Side-chain replacements in a nanobody against DndE

The target is the DNA sulfur modification protein DndE from Desulfovibrionaceae: MEELTIQRIPFTKDADNKLRSLKARTGITPNILCRIGFCMSLELPTEPNDVSEAEKGREINRFTLFGEYESCFLAMLAIWKKKKGSTCSLDELLIRHMNRGATSIAQSIHLFK

The binder is a 120-residue nanobody with this starting sequence: QVQLQESGGGLVQPGGSLRLSCAASGLTSRSYVMSWYRQAPGKERELVATTTLPRDYIQYADSVKGRFTISRDNAKNTVSLQMNSLKPEDTAVYYCNLDKLGPDDDEQYWGQGTQVTVSS

Structure prediction before any mutation:
Amino acid sequence: MEELTIQRIPFTKDADNKLRSLKARTGITPNILCRIGFCMSLELPTEPNDVSEAEKGREINRFTLFGEYESCFLAMLAIWKKKKGSTCSLDELLIRHMNRGATSIAQSIHLFK
Amino acid sequence: QVQLQESGGGLVQPGGSLRLSCAASGLTSRSYVMSWYRQAPGKERELVATTTLPRDYIQYADSVKGRFTISRDNAKNTVSLQMNSLKPEDTAVYYCNLDKLGPDDDEQYWGQGTQVTVSS
Repeated sequence: MEELTIQRIPFTKDADNKLRSLKARTGITPNILCRIGFCMSLELPTEPNDVSEAEKGREINRFTLFGEYESCFLAMLAIWKKKKGSTCSLDELLIRHMNRGATSIAQSIHLFK
Repeated sequence: QVQLQESGGGLVQPGGSLRLSCAASGLTSRSYVMSWYRQAPGKERELVATTTLPRDYIQYADSVKGRFTISRDNAKNTVSLQMNSLKPEDTAVYYCNLDKLGPDDDEQYWGQGTQVTVSS
């Protein structure tokens, strides 16, 4: 199985702002918001866009994001990659899904009220 | 508040060995990632080896697998890098890095670096 080599996940400024706003409004920490958002992004039918040219926000360590559940999330990502036939690396797909995930979870804010 | 102190660098012949050490002071967290990075002149800083707490995860760059071994002493908050079969391309300043992990945000700390030179 392909392995991750990235240690820190770069978030765009927009994604970072959404995560900070959601934490302020809900009390839910970014690691948990990202886990939920990542799963929402995997359920979308499209491959997430490249974000390398967007204005940069913070980076978050992958061990903060996944904690003890990293193998589960990596397995879901690998399965998604295989089913979609994507040629992007797991590192790149992780970055893309995490960033689109922040948008996905922000659009679902009503679920946390 | 967290301070990292590297030691163990030096000059060594190809095929030789060195052991780097990094001691963390002021660390109050039990959840962190300690890594070794290196930077050769004119190149970008690259990840060499990583270890984590509380899980005992270890990862190496492909270029050093089988030659370098990362280990840690949790009682002393110290990480070491045993470097064997050294090559001229291993010449770099080696930096200790620590991410203090948090559910909200991480805090990143860097040591000052220790020079490793592999030359005949």

Residues are numbered sequentially along each chain, without an antibody numbering scheme. All structures and outcomes here are computational predictions, untested by experiment.

The site spans target strands carrying Arg8 and Arg58 to Asn61, and helices carrying Lys23, Pro30, Phe63 and Thr64. The nanobody's CDR3 supplies much of the contact, while CDR1 and CDR2 residues gather around target Phe63. Each mutant is made from, and compared with, the working design, the best so far.

The first mutant has leucine in place of Val33 in CDR1 and threonine in place of Gly102 in CDR3. Val33 rests on target Phe63, and Gly102 grazes target Thr64. The pair is predicted to be strongly affinity-reducing. No reliable binding arrangement emerges. Both replacements add bulk, so crowding at either position is plausible.

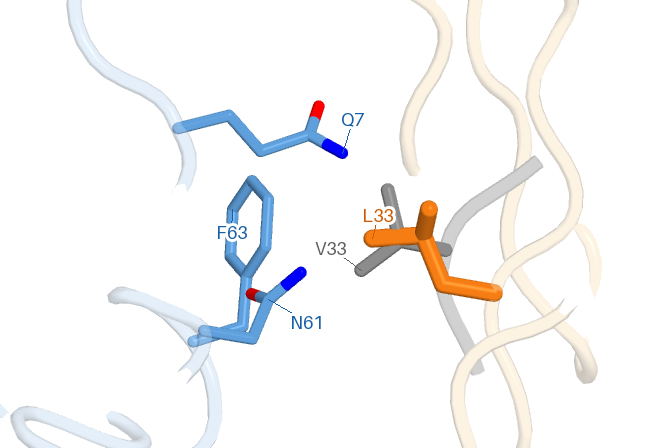
Leucine in place of Val33 near target Gln7, Asn61 and Phe63, with the old side chain gray, the new one orange and target residues blue. Each close-up shows one of several predicted models, with close polar atoms joined by dashes; the description keeps to bonds found in a majority of the models.

Next comes phenylalanine in place of Asp104, a CDR3 residue that forms a salt bridge with target Lys23, lies against Pro30 and hydrogen-bonds through its backbone to Arg58. This greatly destabilizes the modelled complex. The nanobody has no dependable placement, probably in part because an uncharged ring cannot replace the lysine's acidic partner.

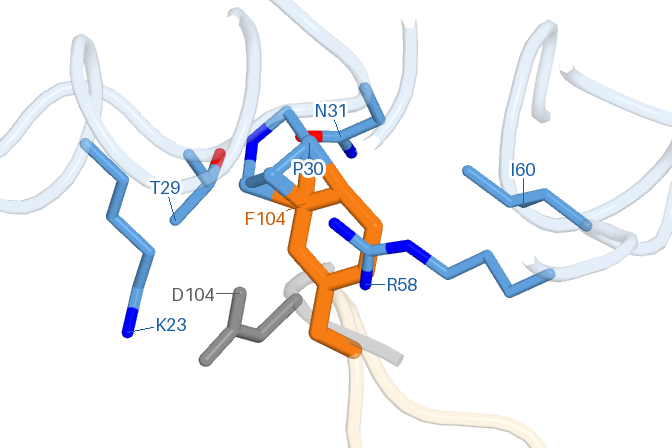
Phenylalanine in place of Asp104, with target Lys23, Pro30 and Arg58.

One position along, phenylalanine is tried in place of Asp105, which forms a salt bridge with target Arg58. Predicted binding is improved, and this becomes the working design. The ring nestles among target Phe11, Asp16, Leu19, Pro30, Arg58, Glu59 and Ile60. Binder Gly102 gains a backbone hydrogen bond to target Thr64, and binder Asp106 gains a salt bridge to target Arg8 and a backbone bond to Glu59, although binder Gln59 and Asp104 lose hydrogen bonds. Filling this partly hydrophobic pocket seems worth more than the old charge pair.

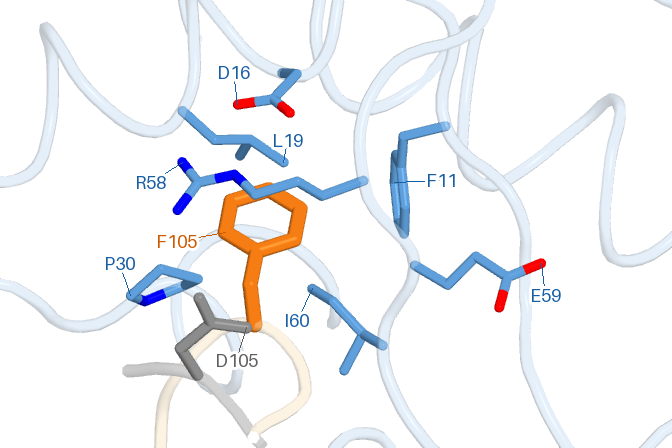
Phenylalanine in place of Asp105, with target Phe11, Leu19, Pro30 and Ile60.

Another CDR3 mutant has histidine in place of Asp99 and leucine in place of Gly102. Asp99 pairs with target Arg8 and hydrogen-bonds to Asn61, while the Gly102 backbone bonds to target Thr64. The prediction classes it as strongly affinity-reducing. No trustworthy complex appears. Lost charge, added bulk or both could be responsible.

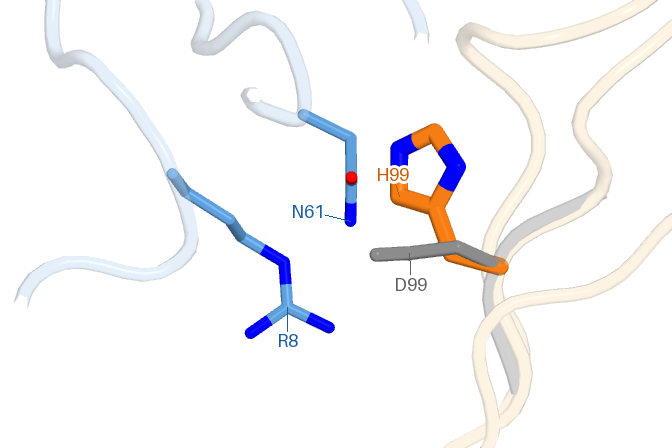
Histidine in place of Asp99, overlaid on the working design's pose, with target Arg8 and Asn61.

Histidine in place of Gln59 in CDR2 is paired with tryptophan in place of Asn97 in CDR3. Gln59 only skims target Leu4, Thr5, Gln7 and Arg62, whereas Asn97 hydrogen-bonds to target Arg8. The computed complex is severely destabilized. Its geometry is uncertain. Tryptophan may be too large beside the arginine, though the histidine could also contribute.

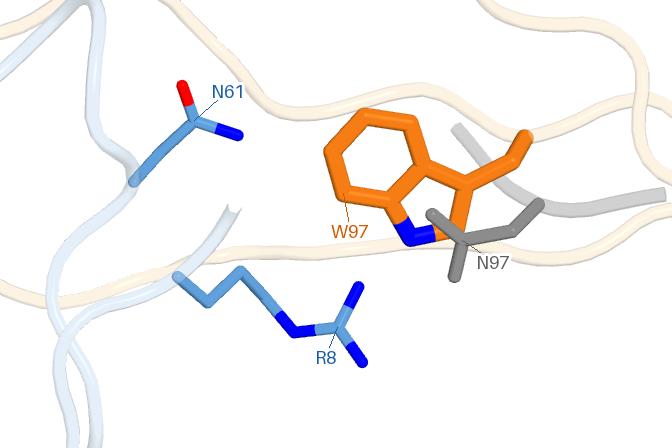
Tryptophan in place of Asn97, with target Arg8 and Asn61.

The next mutant carries threonine in place of Val33, which lies on target Phe63, and tyrosine in place of Phe105, which fills the pocket by target Leu19 and Ile60. Binding is predicted to be badly impaired. No convincing structure results. Each replacement brings a hydroxyl to a nonpolar contact, which may be costly.

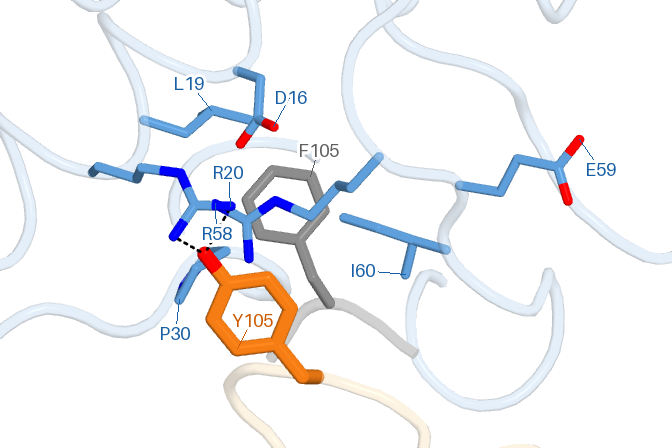
Tyrosine in place of Phe105, with target Asp16, Leu19, Arg20 and Ile60.

Tyrosine in place of the pocket-filling Phe105 is then tried alone. It is classed as affinity-reducing in the prediction. Tyr105 holds no stable contact with the target, and the bonds that binder Gly102 and Asp106 gained with Phe105 disappear, despite new hydrogen bonds from binder Gln59 and Asp106. The pocket apparently lacks room or a suitable partner for the hydroxyl.

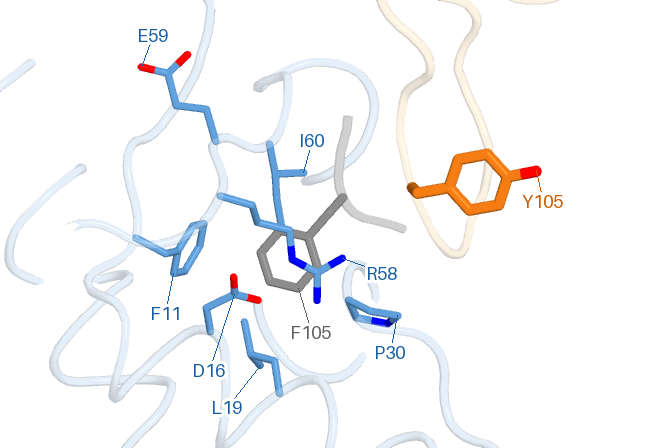
Tyrosine in place of Phe105, with target Phe11, Leu19, Pro30 and Ile60.

Asparagine in place of Leu101, a CDR3 residue lying against target Asn61 and Phe63, comes with glutamate in place of Phe105 in the pocket. Together they sharply destabilize the predicted complex. The nanobody cannot be placed with confidence. Two hydrophobic contacts become polar at once, and the glutamate may also be repelled by target Asp16 and Glu59.

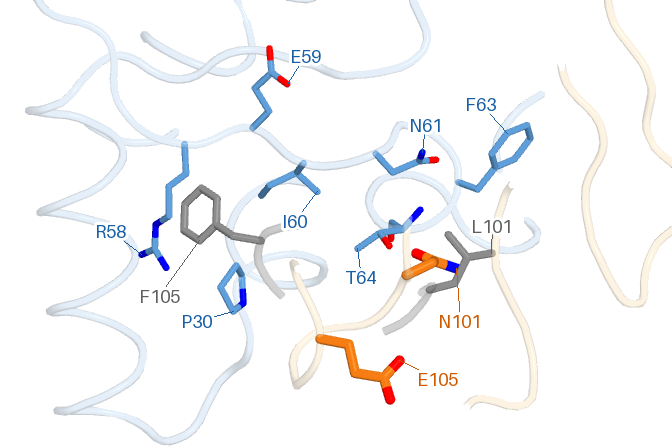
Glutamate in place of Phe105 and asparagine in place of Leu101, overlaid on the working design's pose, with target Glu59, Ile60, Asn61 and Phe63.

The following mutant has leucine in place of Tyr57 in CDR2 and leucine in place of Pro103 in CDR3. Tyr57 leans on target Phe63, while Pro103 touches target Thr29 and makes a backbone-to-backbone hydrogen bond with Asn31. Modelled binding is impaired. Those contacts all persist and Leu103 also packs against target Asn31, although binder Asp106 stops packing against target Glu59. The contacts offer no clear explanation.

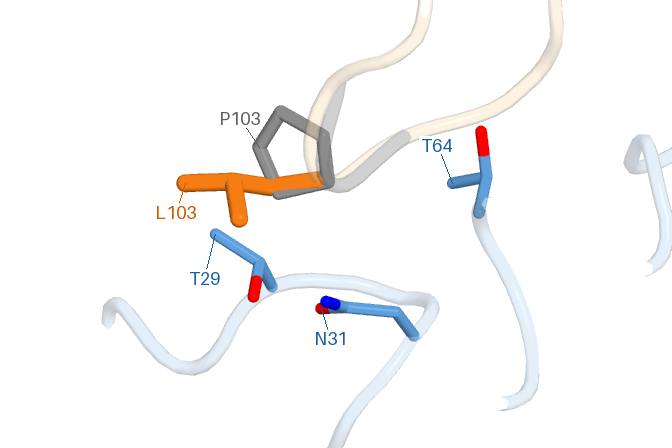
Leucine in place of Pro103, with target Thr29, Asn31 and Thr64.

Isoleucine in place of Leu101, beside target Asn61 and Phe63, is combined with threonine in place of Pro103, beside target Thr29 and Asn31. The pair is predicted to be strongly affinity-enhancing, and both enter the working design. Ile101 retains the Phe63 contact, and Thr103 packs against both its neighbors while keeping the backbone bond. Binder Asp106 and the backbone of binder Lys100 gain hydrogen bonds to target Asn61. The two β-branched residues may settle the loop into a better shape, but their contributions cannot be separated.

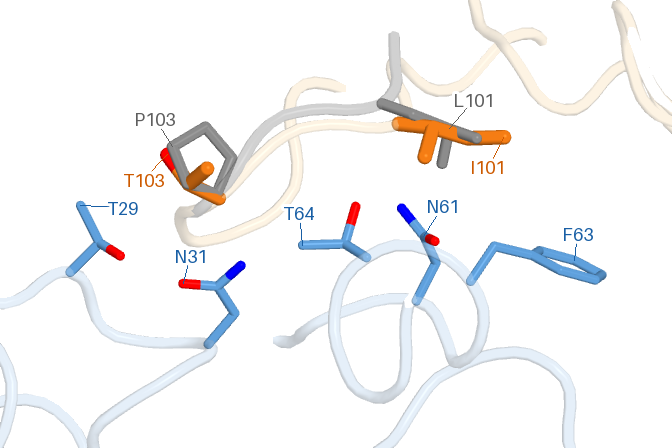
Threonine in place of Pro103 and isoleucine in place of Leu101, with target Thr29, Asn31, Asn61 and Phe63.

Threonine in place of Val33, which packs against target Phe63, now appears alone. It destabilizes the modelled complex. Thr33 only brushes target Asn61 and Phe63, the newly gained bonds to Asn61 vanish, and binder Arg55 loses its salt bridge to target Glu68. Threonine resembles valine in shape, so its polarity is the likely problem.

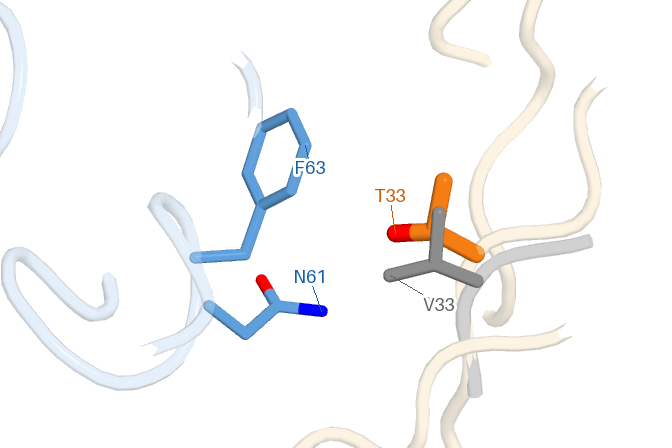
Threonine in place of Val33, with target Asn61 and Phe63.

Next is alanine in place of Gly102, whose backbone bonds to target Thr64. Binding is impaired in the prediction. That bond survives, and only binder Arg55's salt bridge is lost, which leaves the cause unclear. The loop may need glycine's small size or backbone freedom, consistent with the earlier threonine and leucine mutants.

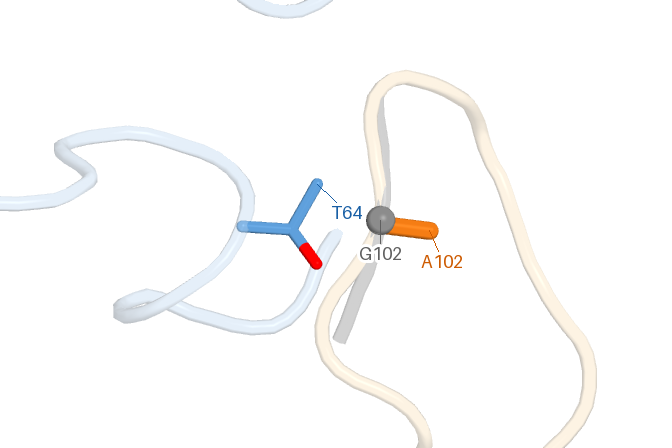
Alanine in place of Gly102, with target Thr64.

In CDR2, leucine in place of Arg55 removes the partner of target Glu68. The mutant is predicted to be roughly affinity-neutral, and the working design keeps arginine. Leu55 makes no lasting target contact, which suggests that the salt bridge contributes little.

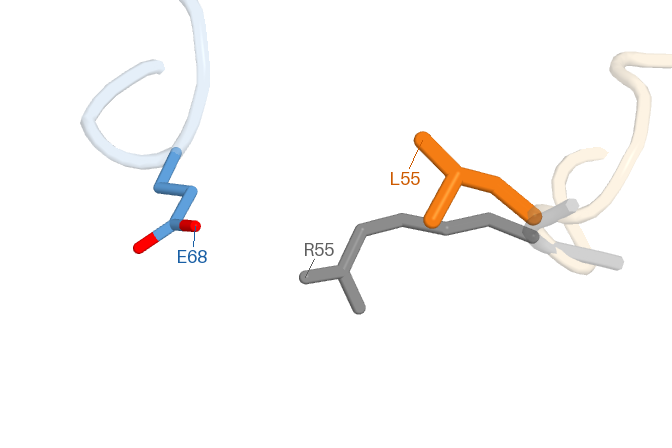
Leucine in place of Arg55, with target Glu68.

Alanine in place of Arg55, again opposite target Glu68, is joined by lysine in place of the pocket residue Phe105. The computed complex is greatly destabilized. No credible arrangement is found. Since Arg55 could be exchanged for leucine with little effect, suspicion falls on the lysine, which would bring a charge among hydrophobic residues and close to target Arg58.

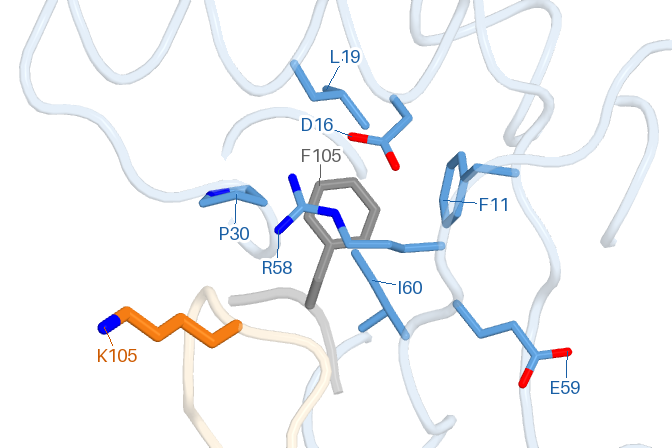
Lysine in place of Phe105, overlaid on the working design's pose, with target Phe11, Leu19, Arg58 and Ile60.

Glycine in place of Tyr57 and glutamine in place of Ile101 alter two residues that flank target Phe63. Predicted binding is severely impaired. Gln101 still reaches the ring, but Gly57 makes no consistent contact. Binder Thr52 also leaves target Phe63, framework Leu47 leaves target Gln7, and binder Arg55 loses its salt bridge. New polar contacts from binder Lys100 and Asp106 apparently cannot offset the thinner hydrophobic cover.

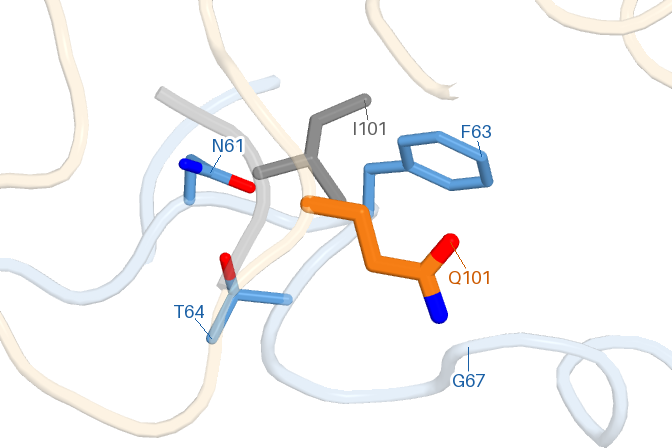
Glutamine in place of Ile101, with target Asn61, Phe63, Thr64 and Gly67.

Glycine in place of Phe105 removes the side chain that occupies the pocket. The prediction marks it as affinity-reducing. Gly105 merely grazes target Glu59, Ile60 and Thr64. Binder Asp104 gains contacts with target Lys23 and Arg58, but binder Asp106 loses its salt bridge to target Arg8. The vacated pocket probably accounts for the decline.

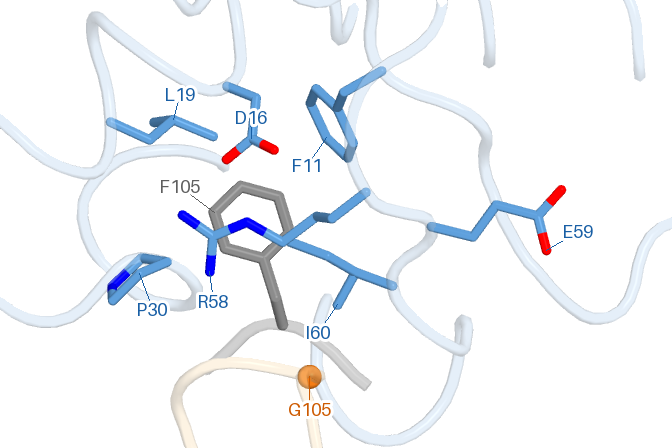
Glycine in place of Phe105, with target Phe11, Leu19, Pro30 and Ile60.

Valine in place of Thr52 in CDR2 accompanies serine in place of Asp106 in CDR3. Thr52 touches target Phe63. Asp106 pairs with target Arg8 and runs along Glu59, Ile60 and Asn61, putting its negative charge near that of Glu59. The pair stabilizes the predicted complex, and both replacements are kept. Val52 stays on Phe63. Ser106 gives up the salt bridge but retains hydrogen bonds to the backbone of target Glu59 and Asn61, and binder Gln59 gains one to the backbone of target Thr5. Relief of charge repulsion, a more hydrophobic neighbor for Phe63, or both may explain the gain.

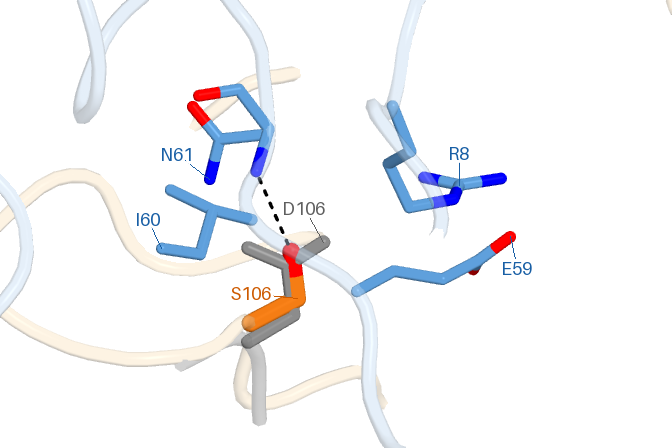
Serine in place of Asp106, with target Arg8, Glu59, Ile60 and Asn61.

This mutant is the best design overall, with a confidently modelled interface and far better predicted binding than the start. It carries Val52, Ile101, Thr103, Phe105 and Ser106: QVQLQESGGGLVQPGGSLRLSCAASGLTSRSYVMSWYRQAPGKERELVATTVLPRDYIQYADSVKGRFTISRDNAKNTVSLQMNSLKPEDTAVYYCNLDKIGTDFSEQYWGQGTQVTVSS

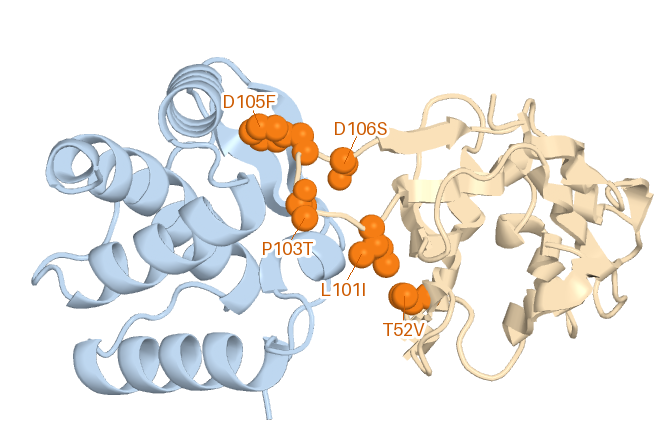
The final complex, with the target pale blue, the binder pale orange and side chains that differ from the start as orange spheres.

The predictions favor two hydrophobic anchors. One is phenylalanine at binder position 105, in the pocket lined by target Phe11, Leu19, Pro30 and Ile60. The other is a cluster of binder Val33, Val52, Tyr57 and Ile101 around target Phe63. Between them, they favor Asp104 facing target Lys23, glycine at 102, and a CDR3 that hydrogen-bonds to target Asn31, Glu59, Asn61 and Thr64. Target Arg8 remains held by binder Tyr37, Asp99 and Gln108. Thr103 and Ser106 suit the loop, though each is supported only as part of a pair, while Arg55 seems replaceable. The models argue against a hydroxyl, a charge or a missing side chain at 105, a polar residue at 33, a ring at 104 and added bulk at 102. Less certainly, they also disfavor polar residues at 101, smaller ones at 57 and bulky replacements beside target Arg8.